The target is 3-deoxy-manno-octulosonate cytidylyltransferase from Planctomycetota.

Target sequence: MPVVGIIPARLQSTRLPNKLLLQETGKPLIQHTFEAVQGAEELDEIVVATDSPEIADVCRGFGATVAMTGECANGTERAARAVETLQGSYDLVVNIQGDEPEIDPHGIDLCVRSLQAQTDCVMSTLANPIRTADQVIDPACVKVVCDGSGKALYFSRAPIPHSRDKTPADVLSDNTGQESSPWLQHIGLYAYRREFLLEFINLPASPLERLEQLEQLRVLQAGRAIHVSVVEHAATGIDTPSDYAAFVQRWKTGSDSR

Starting minibinder sequence: VVDFELPSPDETPAELKRRLERINLELIRERERLRESASGSSADVERQAALERLRREVKRAMFEAQRAIASGSGVADETFENLRRALEEYRDAV

Here is the predicted structure of the unmutated complex.
Amino acid sequence: MPVVGIIPARLQSTRLPNKLLLQETGKPLIQHTFEAVQGAEELDEIVVATDSPEIADVCRGFGATVAMTGECANGTERAARAVETLQGSYDLVVNIQGDEPEIDPHGIDLCVRSLQAQTDCVMSTLANPIRTADQVIDPACVKVVCDGSGKALYFSRAPIPHSRDKTPADVLSDNTGQESSPWLQHIGLYAYRREFLLEFINLPASPLERLEQLEQLRVLQAGRAIHVSVVEHAATGIDTPSDYAAFVQRWKTGSDSR
Amino acid sequence: VVDFELPSPDETPAELKRRLERINLELIRERERLRESASGSSADVERQAALERLRREVKRAMFEAQRAIASGSGVADETFENLRRALEEYRDAV
């Protein structure tokens, strides 16, 4: 099954203006993401999808293939529109956020391999064990619960599963197994079957999706399955000026230690 | 087997870009064919790993050439020679 990685990119960003083009490291932020994604072995091609001529010119300048799209409501729609414009025939699409300069390419490969193996799933994603009570409670930290085969049962900003008898802090301090946690944090990386991605953008918004502000709940509410693979660690993306400053510092420290 | 011709030093940057795009489609087709024919034996696993290493070298060499074309600096002789070598090694191995 041929696989394409799509990096949807738009110029506007609310909390960090034009963040994909910030270059305090000497490279645009999106170039760091593109280069990290190049480490993946299971992608046959990597494409930046954008409606911005400025982003397109920058990305072509560092050698990326660019698909021009029209205006899109979100990154998932942009990825779907981009894949329709490509000359290659791709069966799987990986949607990769442009603000992930420290994305682990092994996670991309796991996401692809899992979807290839799970023929009854339309999507694949990742999660990692939650180790702190603050993350369990934080509504910005999305939780996922899975069945015994690794299929998502539900995603929520609420602390799922509910701990009836102990607080999350007590459960986590009592849990001596470092590989397990009752709580899984969803990592926003998705692989799709191409045909499903094209169907998905035309599905009506679901009540659960609107209430939780979680797009993947549209998939579950349509009765379709999402496979979830567990990884040990996830890097954080870049959303705020402090996220970007911390990334710049980590990159400078890594460069100096060479 | 793949059926691409190696790039010529006489090609313009635009011609080379189009050739690399066609070669990329052939790499995708050949990778799919090789995976479909894989037996899973230990010898086949080693062959698949060796071909995957050569494919990654081709993709890296193609990326460097595409970057040079996009920058307008022209493709340096060393970059072009690396590209031809990687493509030839891959084509000979499949």
């Amino acid at each position: 099954m041929p696989v394409v990685g799509i990096i949807p990119a738009r110029l506007q960003s609310t909390r960090l203006p034009n963040k994909l083009l910030l270059q305090e490291t000497g490279k645009p932020l999106i170039q760091h993401t593109f280069e990290a994604v190049q480490g993946a072995e299971e992608l046959d091609e990597i494409v930046v999808a954008t409606d911005s001529p400025e982003i397109a010119d920058v990305c072509r300048g560092f050698g990326a293939t660019v698909a021009m799209t029209g205006e899109c409501a979100n990154g998932t729609e942009r990825a779907a529109r981009a894949v329709e414009t490509l000359q290659g025939s791709y069966d799987l699409v990986v949607n990769i956020q442009g603000d992930e300069p420290e994305i682990d390419p092994h996670g991309i490969d796991l996401c692809v391999r899992s979807l290839q193996a799970q023929t009854d799933c339309v999507m694949s994603t990742l999660a990692n064990p939650i180790r702190t009570a603050d993350q369990v409670i934080d509504p910005a930290c999305v939780k996922v619960v899975c069945d015994g085969s690794g299929k998502a049962l539900y995603f929520s900003r609420a602390p799922i599963p509910h701990s009836r008898d102990k607080t999350p802090a007590d459960v986590l301090s009592d849990n001596t197994g470092q590989e397990s946690s009752p709580w899984l944090q969803h990592i926003g990386l998705y692989a799709y079957r191409r045909e499903f991605l094209l169907e998905f953008i035309n599905l009506p918004a679901s009540p659960l999706e609107r209430l939780e502000q979680l797009e993947q709940l549209r998939v579950l509410q349509a009765g379709r399955a999402i496979h979830v693979s567990v990884v040990e660690h996830a890097a954080t993306g870049i959303d705020t000026p402090s996220d970007y400053a911390a990334f710049v510092q980590r990159w400078k420290t890594g460069s100096d230690s060479r | 087997v793949v059926d691409f011709e190696l790039p010529s030093p006489d090609e313009t940057p635009a011609e080379l870009k189009r050739r690399l795009e066609r070669i990329n489609l052939e790499l995708i087709r050949e990778r799919e064919r090789l995976r479909e024919s894989a037996s899973g034996s230990s010898a086949d696993v080693e062959r698949q790993a060796a071909l995957e290493r050569l494919r990654r070298e081709v993709k890296r060499a193609m990326f460097e050439a595409q970057r040079a074309i996009a920058s307008g600096s022209g493709v340096a002789d060393e970059t072009f020679e690396n590209l031809r070598r990687a493509l030839e090694e891959y084509r000979d191995a499949v």

All structures and binding effects described here were computed, and only experiments could confirm them.

The first mutant paired Arg35Gln with Glu52Gly and was computed to be strongly unfavorable. Binder Arg35, on helix 1, had formed a salt bridge with target Glu42, while binder Glu52, on helix 2, only grazed target Glu41. The mutant could not be placed reliably. Either the lost charge pair or a glycine loosening the helix might have been responsible.

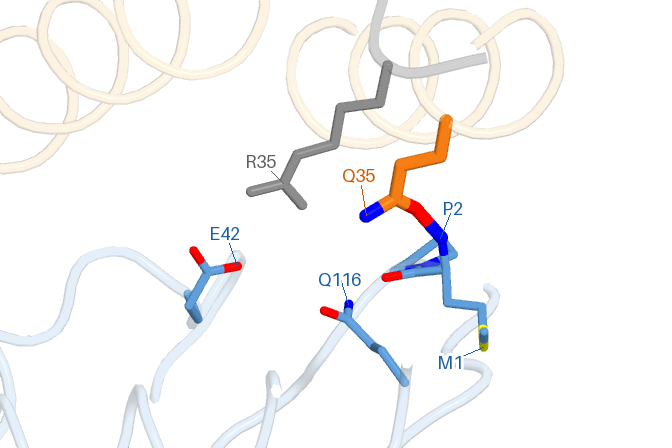
Arg35Gln near target Met1, Pro2 and Glu42, with the old side chain gray, the new one orange and target residues blue. The close-ups each come from a single predicted structure, whose polar contacts are dashed; a bond that most other predictions lack is treated as absent in the text.

Phe63Glu with Arg67Lys, both on helix 2, gave an unfavorable prediction. Binder Phe63 had rested against target Phe34, Gln38 and Gly63, and binder Arg67 against target Phe62 and Gly63. No dependable binding arrangement emerged. A carboxylate probably suited this partly nonpolar patch poorly, though the changes were not separated.

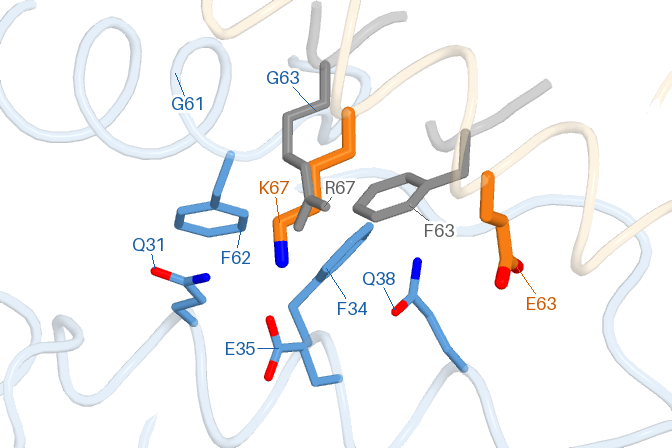
Phe63Glu and Arg67Lys near target Phe34, Gln38, Phe62 and Gly63.

Glu32Ser with Phe63Trp was computed to be strongly favorable and became the incumbent. Binder Glu32 had lain against target Pro2, close to the like charge of target Asp91; serine only brushed target Met1 and Pro2. Binder Trp63 packed against target Gln38, and binder Ala70 now met target Gly61. Reduced repulsion, the larger ring or both could account for the gain.

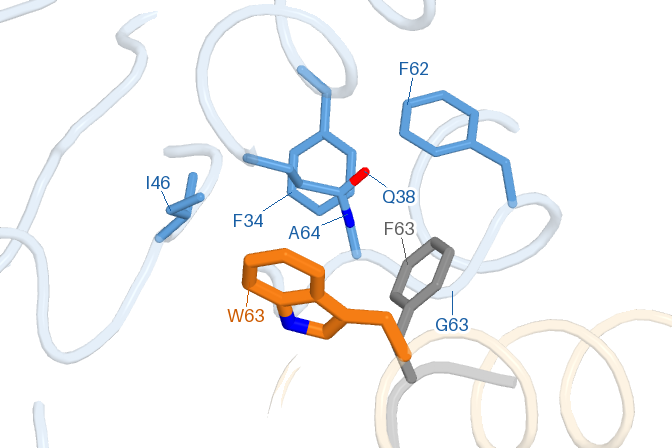
Phe63Trp near target Phe34, Gln38 and Ile46.

For Ala70Gln, the computed effect was strongly unfavorable. The binder's alanine, on helix 2, had sat against target Gly61, whereas glutamine leaned on target Arg60. A small side chain may have allowed a close approach to the glycine that a longer, polar one could not match.

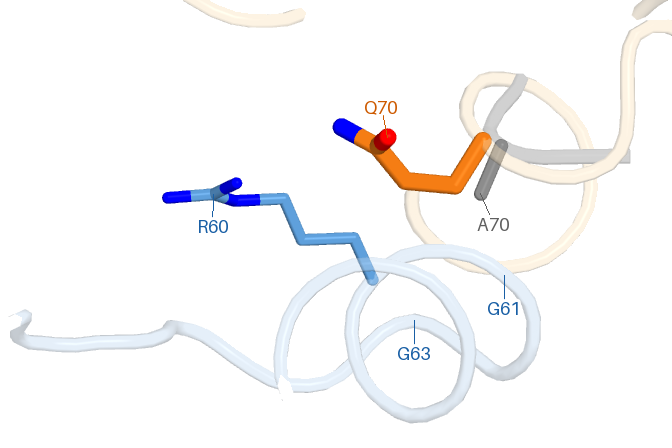
Ala70Gln near target Arg60 and Gly61.

Combining Leu25Phe and Lys59Met was predicted to be unfavorable. Binder Leu25, on helix 1, had grazed target Gly88, and phenylalanine found no lasting partner. On helix 2, methionine gave up the hydrogen bond from binder Lys59 to the backbone of target Asp44. Binder Arg31 and Arg55 gained polar contacts, and neither change could be singled out as the cause.

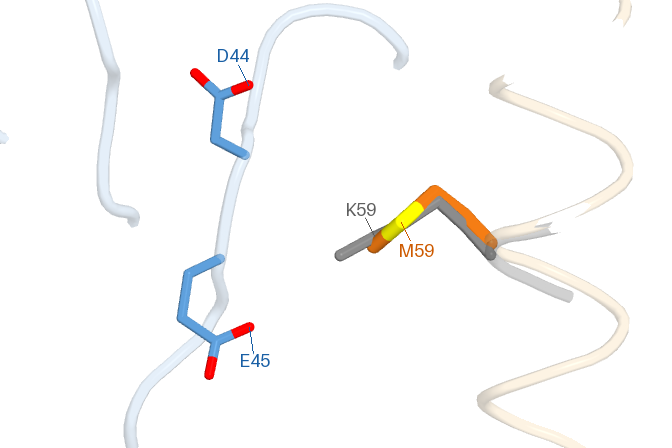
Lys59Met near target Asp44 and Glu45.

Arg31Pro together with Arg67Glu was computed to be highly unfavorable. Binder Arg31, on helix 1, had bonded to the backbone of target Glu41 and paired with target Asp44, while binder Arg67 lightly touched target Glu35, Phe62 and Gly63. The mutant's placement was uncertain. Proline cannot make those bonds and tends to disrupt helices, but its share of the loss was unknown.

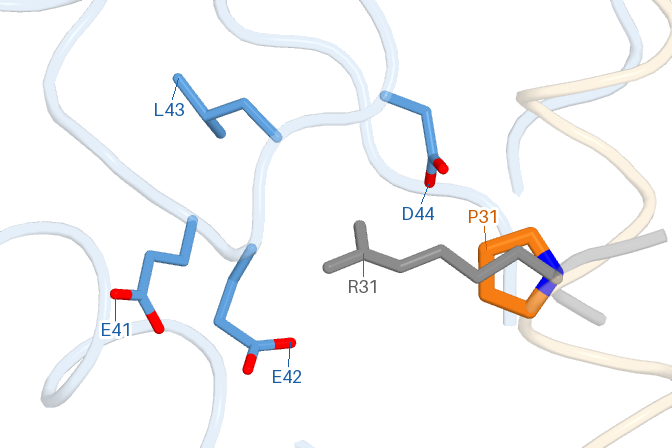
Arg31Pro, overlaid on the incumbent's pose, near target Glu41, Glu42 and Asp44.

On its own, Arg67Glu was also strongly unfavorable in the prediction. Although the binder's arginine had made only light contacts, reversing its charge was enough to leave the complex without a reliable arrangement. Repulsion from nearby target Glu35 was a plausible reason.

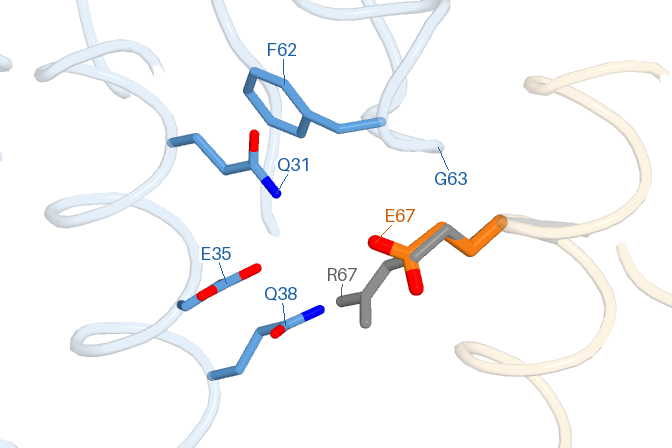
Arg67Glu, overlaid on the incumbent's pose, near target Glu35, Gln38 and Phe62.

Met62Arg was computed to be favorable and joined the incumbent. The methionine on binder helix 2 had lacked a consistent partner, but arginine formed a salt bridge with target Glu45, on a strand. Binder Asn24 switched from that glutamate to the backbone of target Asp44, and binder Arg31 gained a salt bridge with target Glu42. The added positive charge apparently complemented this acidic stretch.

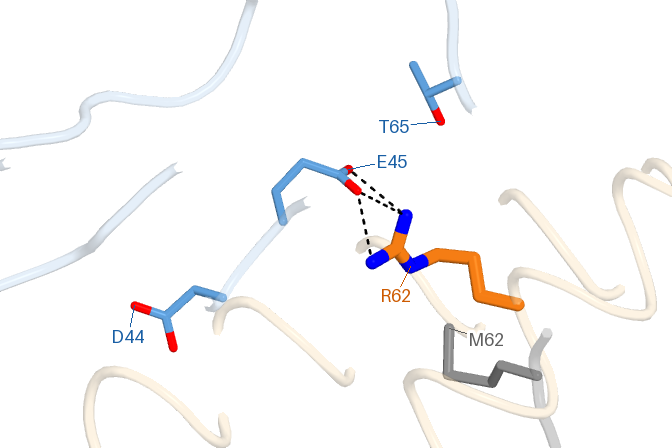
Met62Arg near target Asp44 and Glu45.

The prediction for Lys59Val was strongly favorable, and this change was carried forward too. Binder Lys59 had by then been hydrogen bonding to the backbone of target Leu43; valine merely skimmed target Leu43 and Asp44. The binder shifted, bringing its Leu25 against target Gln87, its Ile28 against target Tyr90 and its Arg31 to the backbone of target Glu42, while its Arg35 lost the salt bridge to that residue. A short side chain perhaps permitted a better seating than lysine or the similarly long methionine.

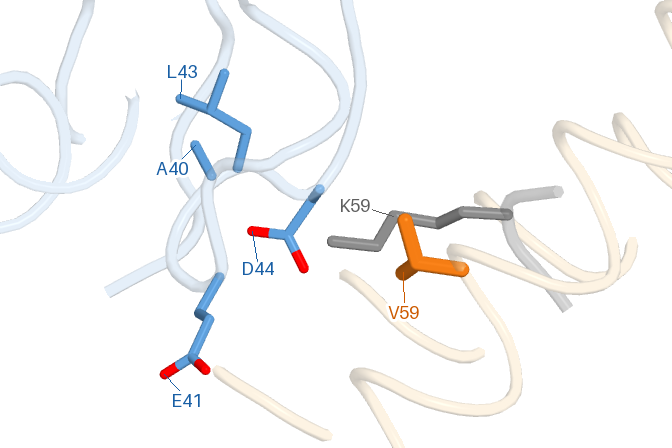
Lys59Val near target Glu41, Leu43 and Asp44.

Arg35Gln, now made alone, was computed to be strongly unfavorable. Binder Arg35 had been packing against target Met1, which glutamine hardly reached. Binder Arg31 also lost its bonds to target Glu42, and binder Leu25 left target Gln87. Even without its salt bridge, the arginine seemed to help position helix 1.

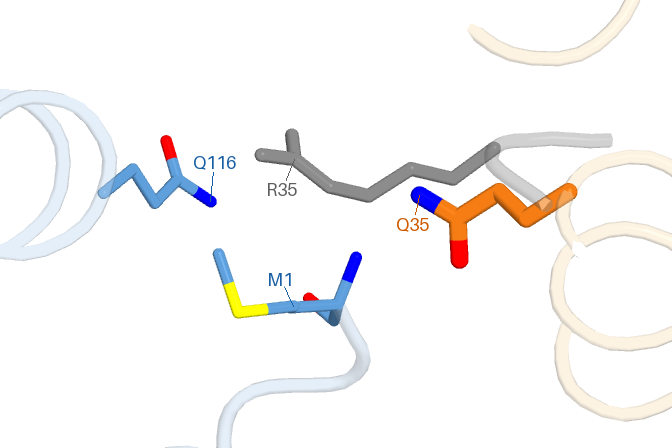
Arg35Gln near target Met1 and Gln116.

Arg56Tyr with Arg67Gln produced a strongly unfavorable prediction. Binder Arg56 had lain against target Glu41, though close to the like charge of target Arg113, and binder Arg67 had hydrogen bonded to target Gln38. No trustworthy placement was found. Removing positive charge from helix 2 may have weakened attraction to the acidic surface, but the individual effects were unresolved.

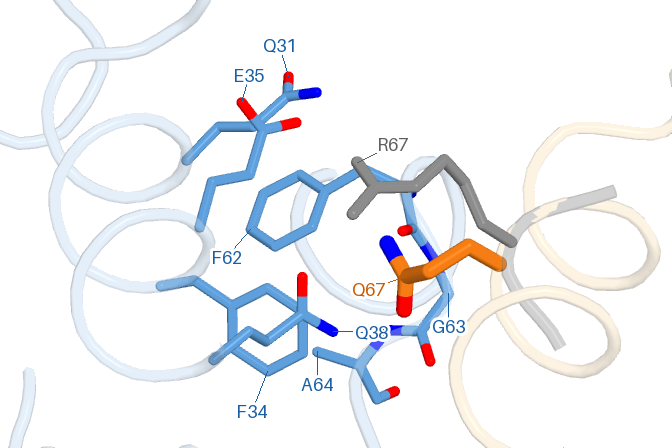
Arg67Gln, overlaid on the incumbent's pose, near target Glu35, Gln38 and Phe62.

Glu52Ala was computed to be highly unfavorable. Binder Glu52 had sat near the like charge of target Glu42, and alanine made no lasting contact. Relieving that repulsion might have been expected to help, yet the binder shifted and lost the contacts that its Leu25, Ile28 and Arg31 had gained with Val59. The glutamate's own contacts did not explain this.

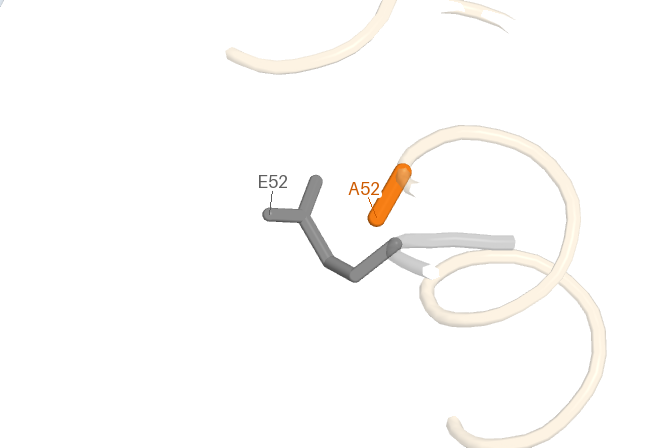
Glu52Ala, with the old binder overlaid on the new pose and no target residue close enough to draw.

With Asn24Met, the predicted effect was strongly unfavorable. The asparagine on binder helix 1 had lightly touched target Asp44, Glu45 and Tyr90. Methionine grazed only the aspartate, and binder Trp63 lost a hydrogen bond to target Glu45. A small polar group probably fitted this acidic edge better than a longer nonpolar one.

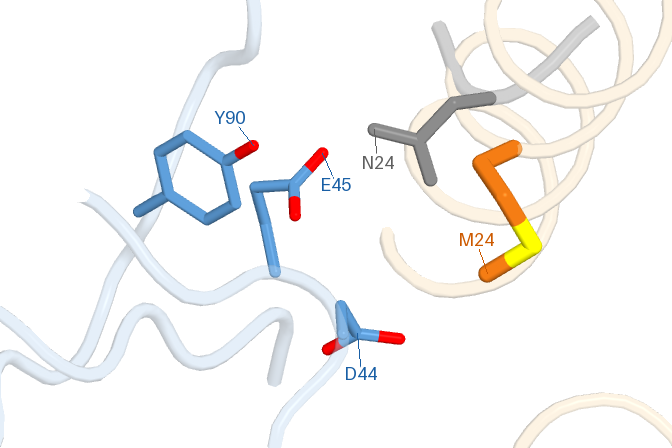
Asn24Met near target Asp44, Glu45 and Tyr90.

Arg55His was computed to be strongly unfavorable. From helix 2, binder Arg55 had bonded to the backbone of target Glu41 and formed a salt bridge with target Asp44. Histidine kept neither, and binder Arg31 let go of target Glu42. The shorter, mostly neutral ring presumably lacked the reach and charge to hold this loop.

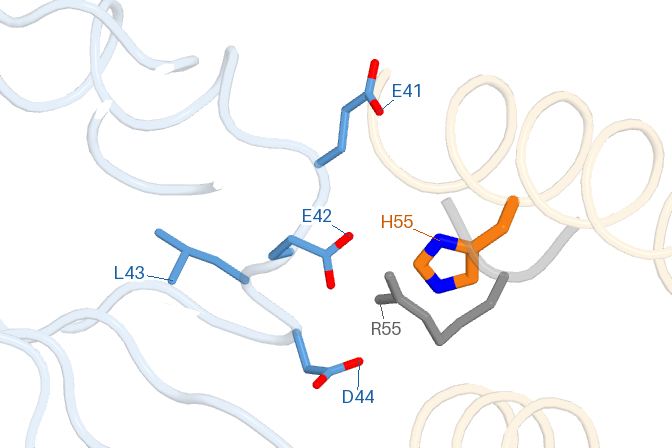
Arg55His near target Glu41, Glu42 and Asp44.

Arg60Leu, on helix 2, came out unfavorable in the prediction. The binder's arginine had only brushed target Glu41, and leucine just reached target Gln38. Binder Arg56 gained backbone hydrogen bonds to target Gln38, Gly39 and Ala40, while binder Arg35 left target Met1. These mixed shifts offered no clear explanation.

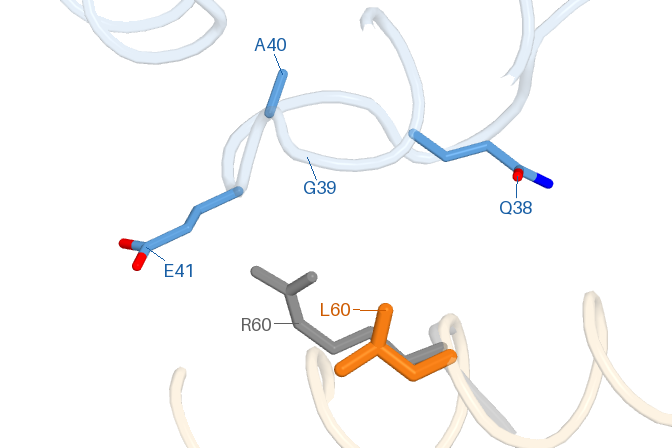
Arg60Leu near target Gln38 and Glu41.

Arg60Val was computed to be roughly neutral, so the incumbent stayed. Valine made no persistent target contact. Binder Arg56 again gained backbone bonds, while binder Arg67 lost its bond to target Gln38. Losing the charge at binder position 60 was therefore unlikely to explain leucine's result by itself.

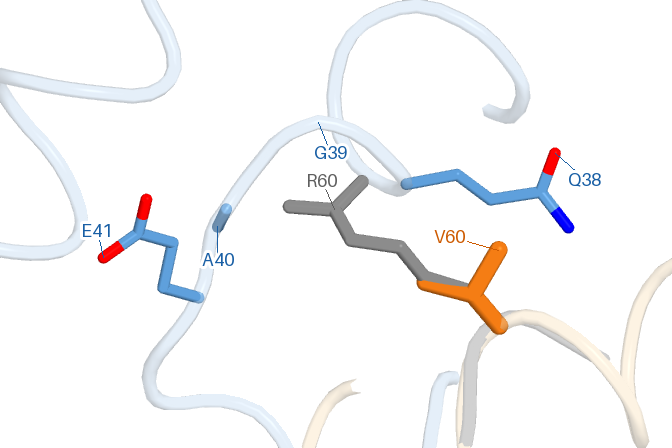
Arg60Val near target Gln38 and Glu41.

The best design overall carried Glu32Ser, Lys59Val, Met62Arg and Phe63Trp. Together they were computed to be strongly favorable relative to the start, with a confidently modelled interface.

Final sequence: VVDFELPSPDETPAELKRRLERINLELIRERSRLRESASGSSADVERQAALERLRREVVRARWEAQRAIASGSGVADETFENLRRALEEYRDAV

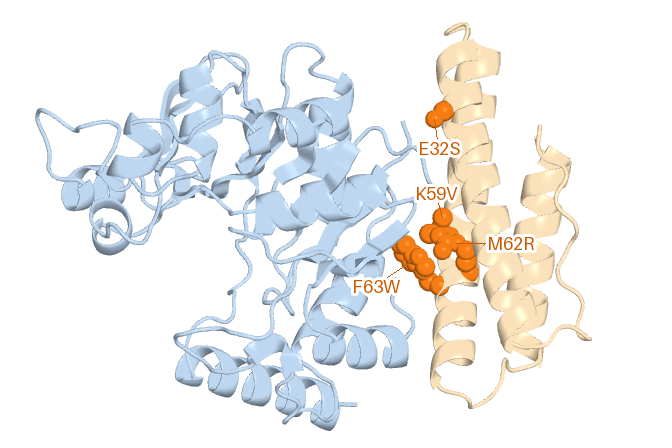
The final complex, with the target pale blue, the binder pale orange and side chains that differ from the start shown as orange spheres.

Against this target, the predictions favored long, positive side chains facing the acidic stretch from Glu41 to Glu45. Binder Arg31 and Arg55 held that loop through salt bridges and backbone hydrogen bonds, and binder Arg62 added a salt bridge to target Glu45. Binder Arg35 lay against target Met1, Arg56 against target Glu41, and Arg67 bonded to target Gln38.

Packing came from binder Trp63 against target Gln38, Glu45 and Ile46, binder Ile28 against target Pro2, Asp44 and Tyr90, and binder Leu25 against target Gln87. The predictions also favored compact binder residues: Asn24, Val59, Ala70 and Ser32, although Ser32 and Trp63 were only tested together. They argued against an acid at binder position 67, shorter replacements for Arg35 or Arg55, longer side chains at 24 or 70, leucine at 60, and trimming Glu52 to alanine merely because it faced a like charge.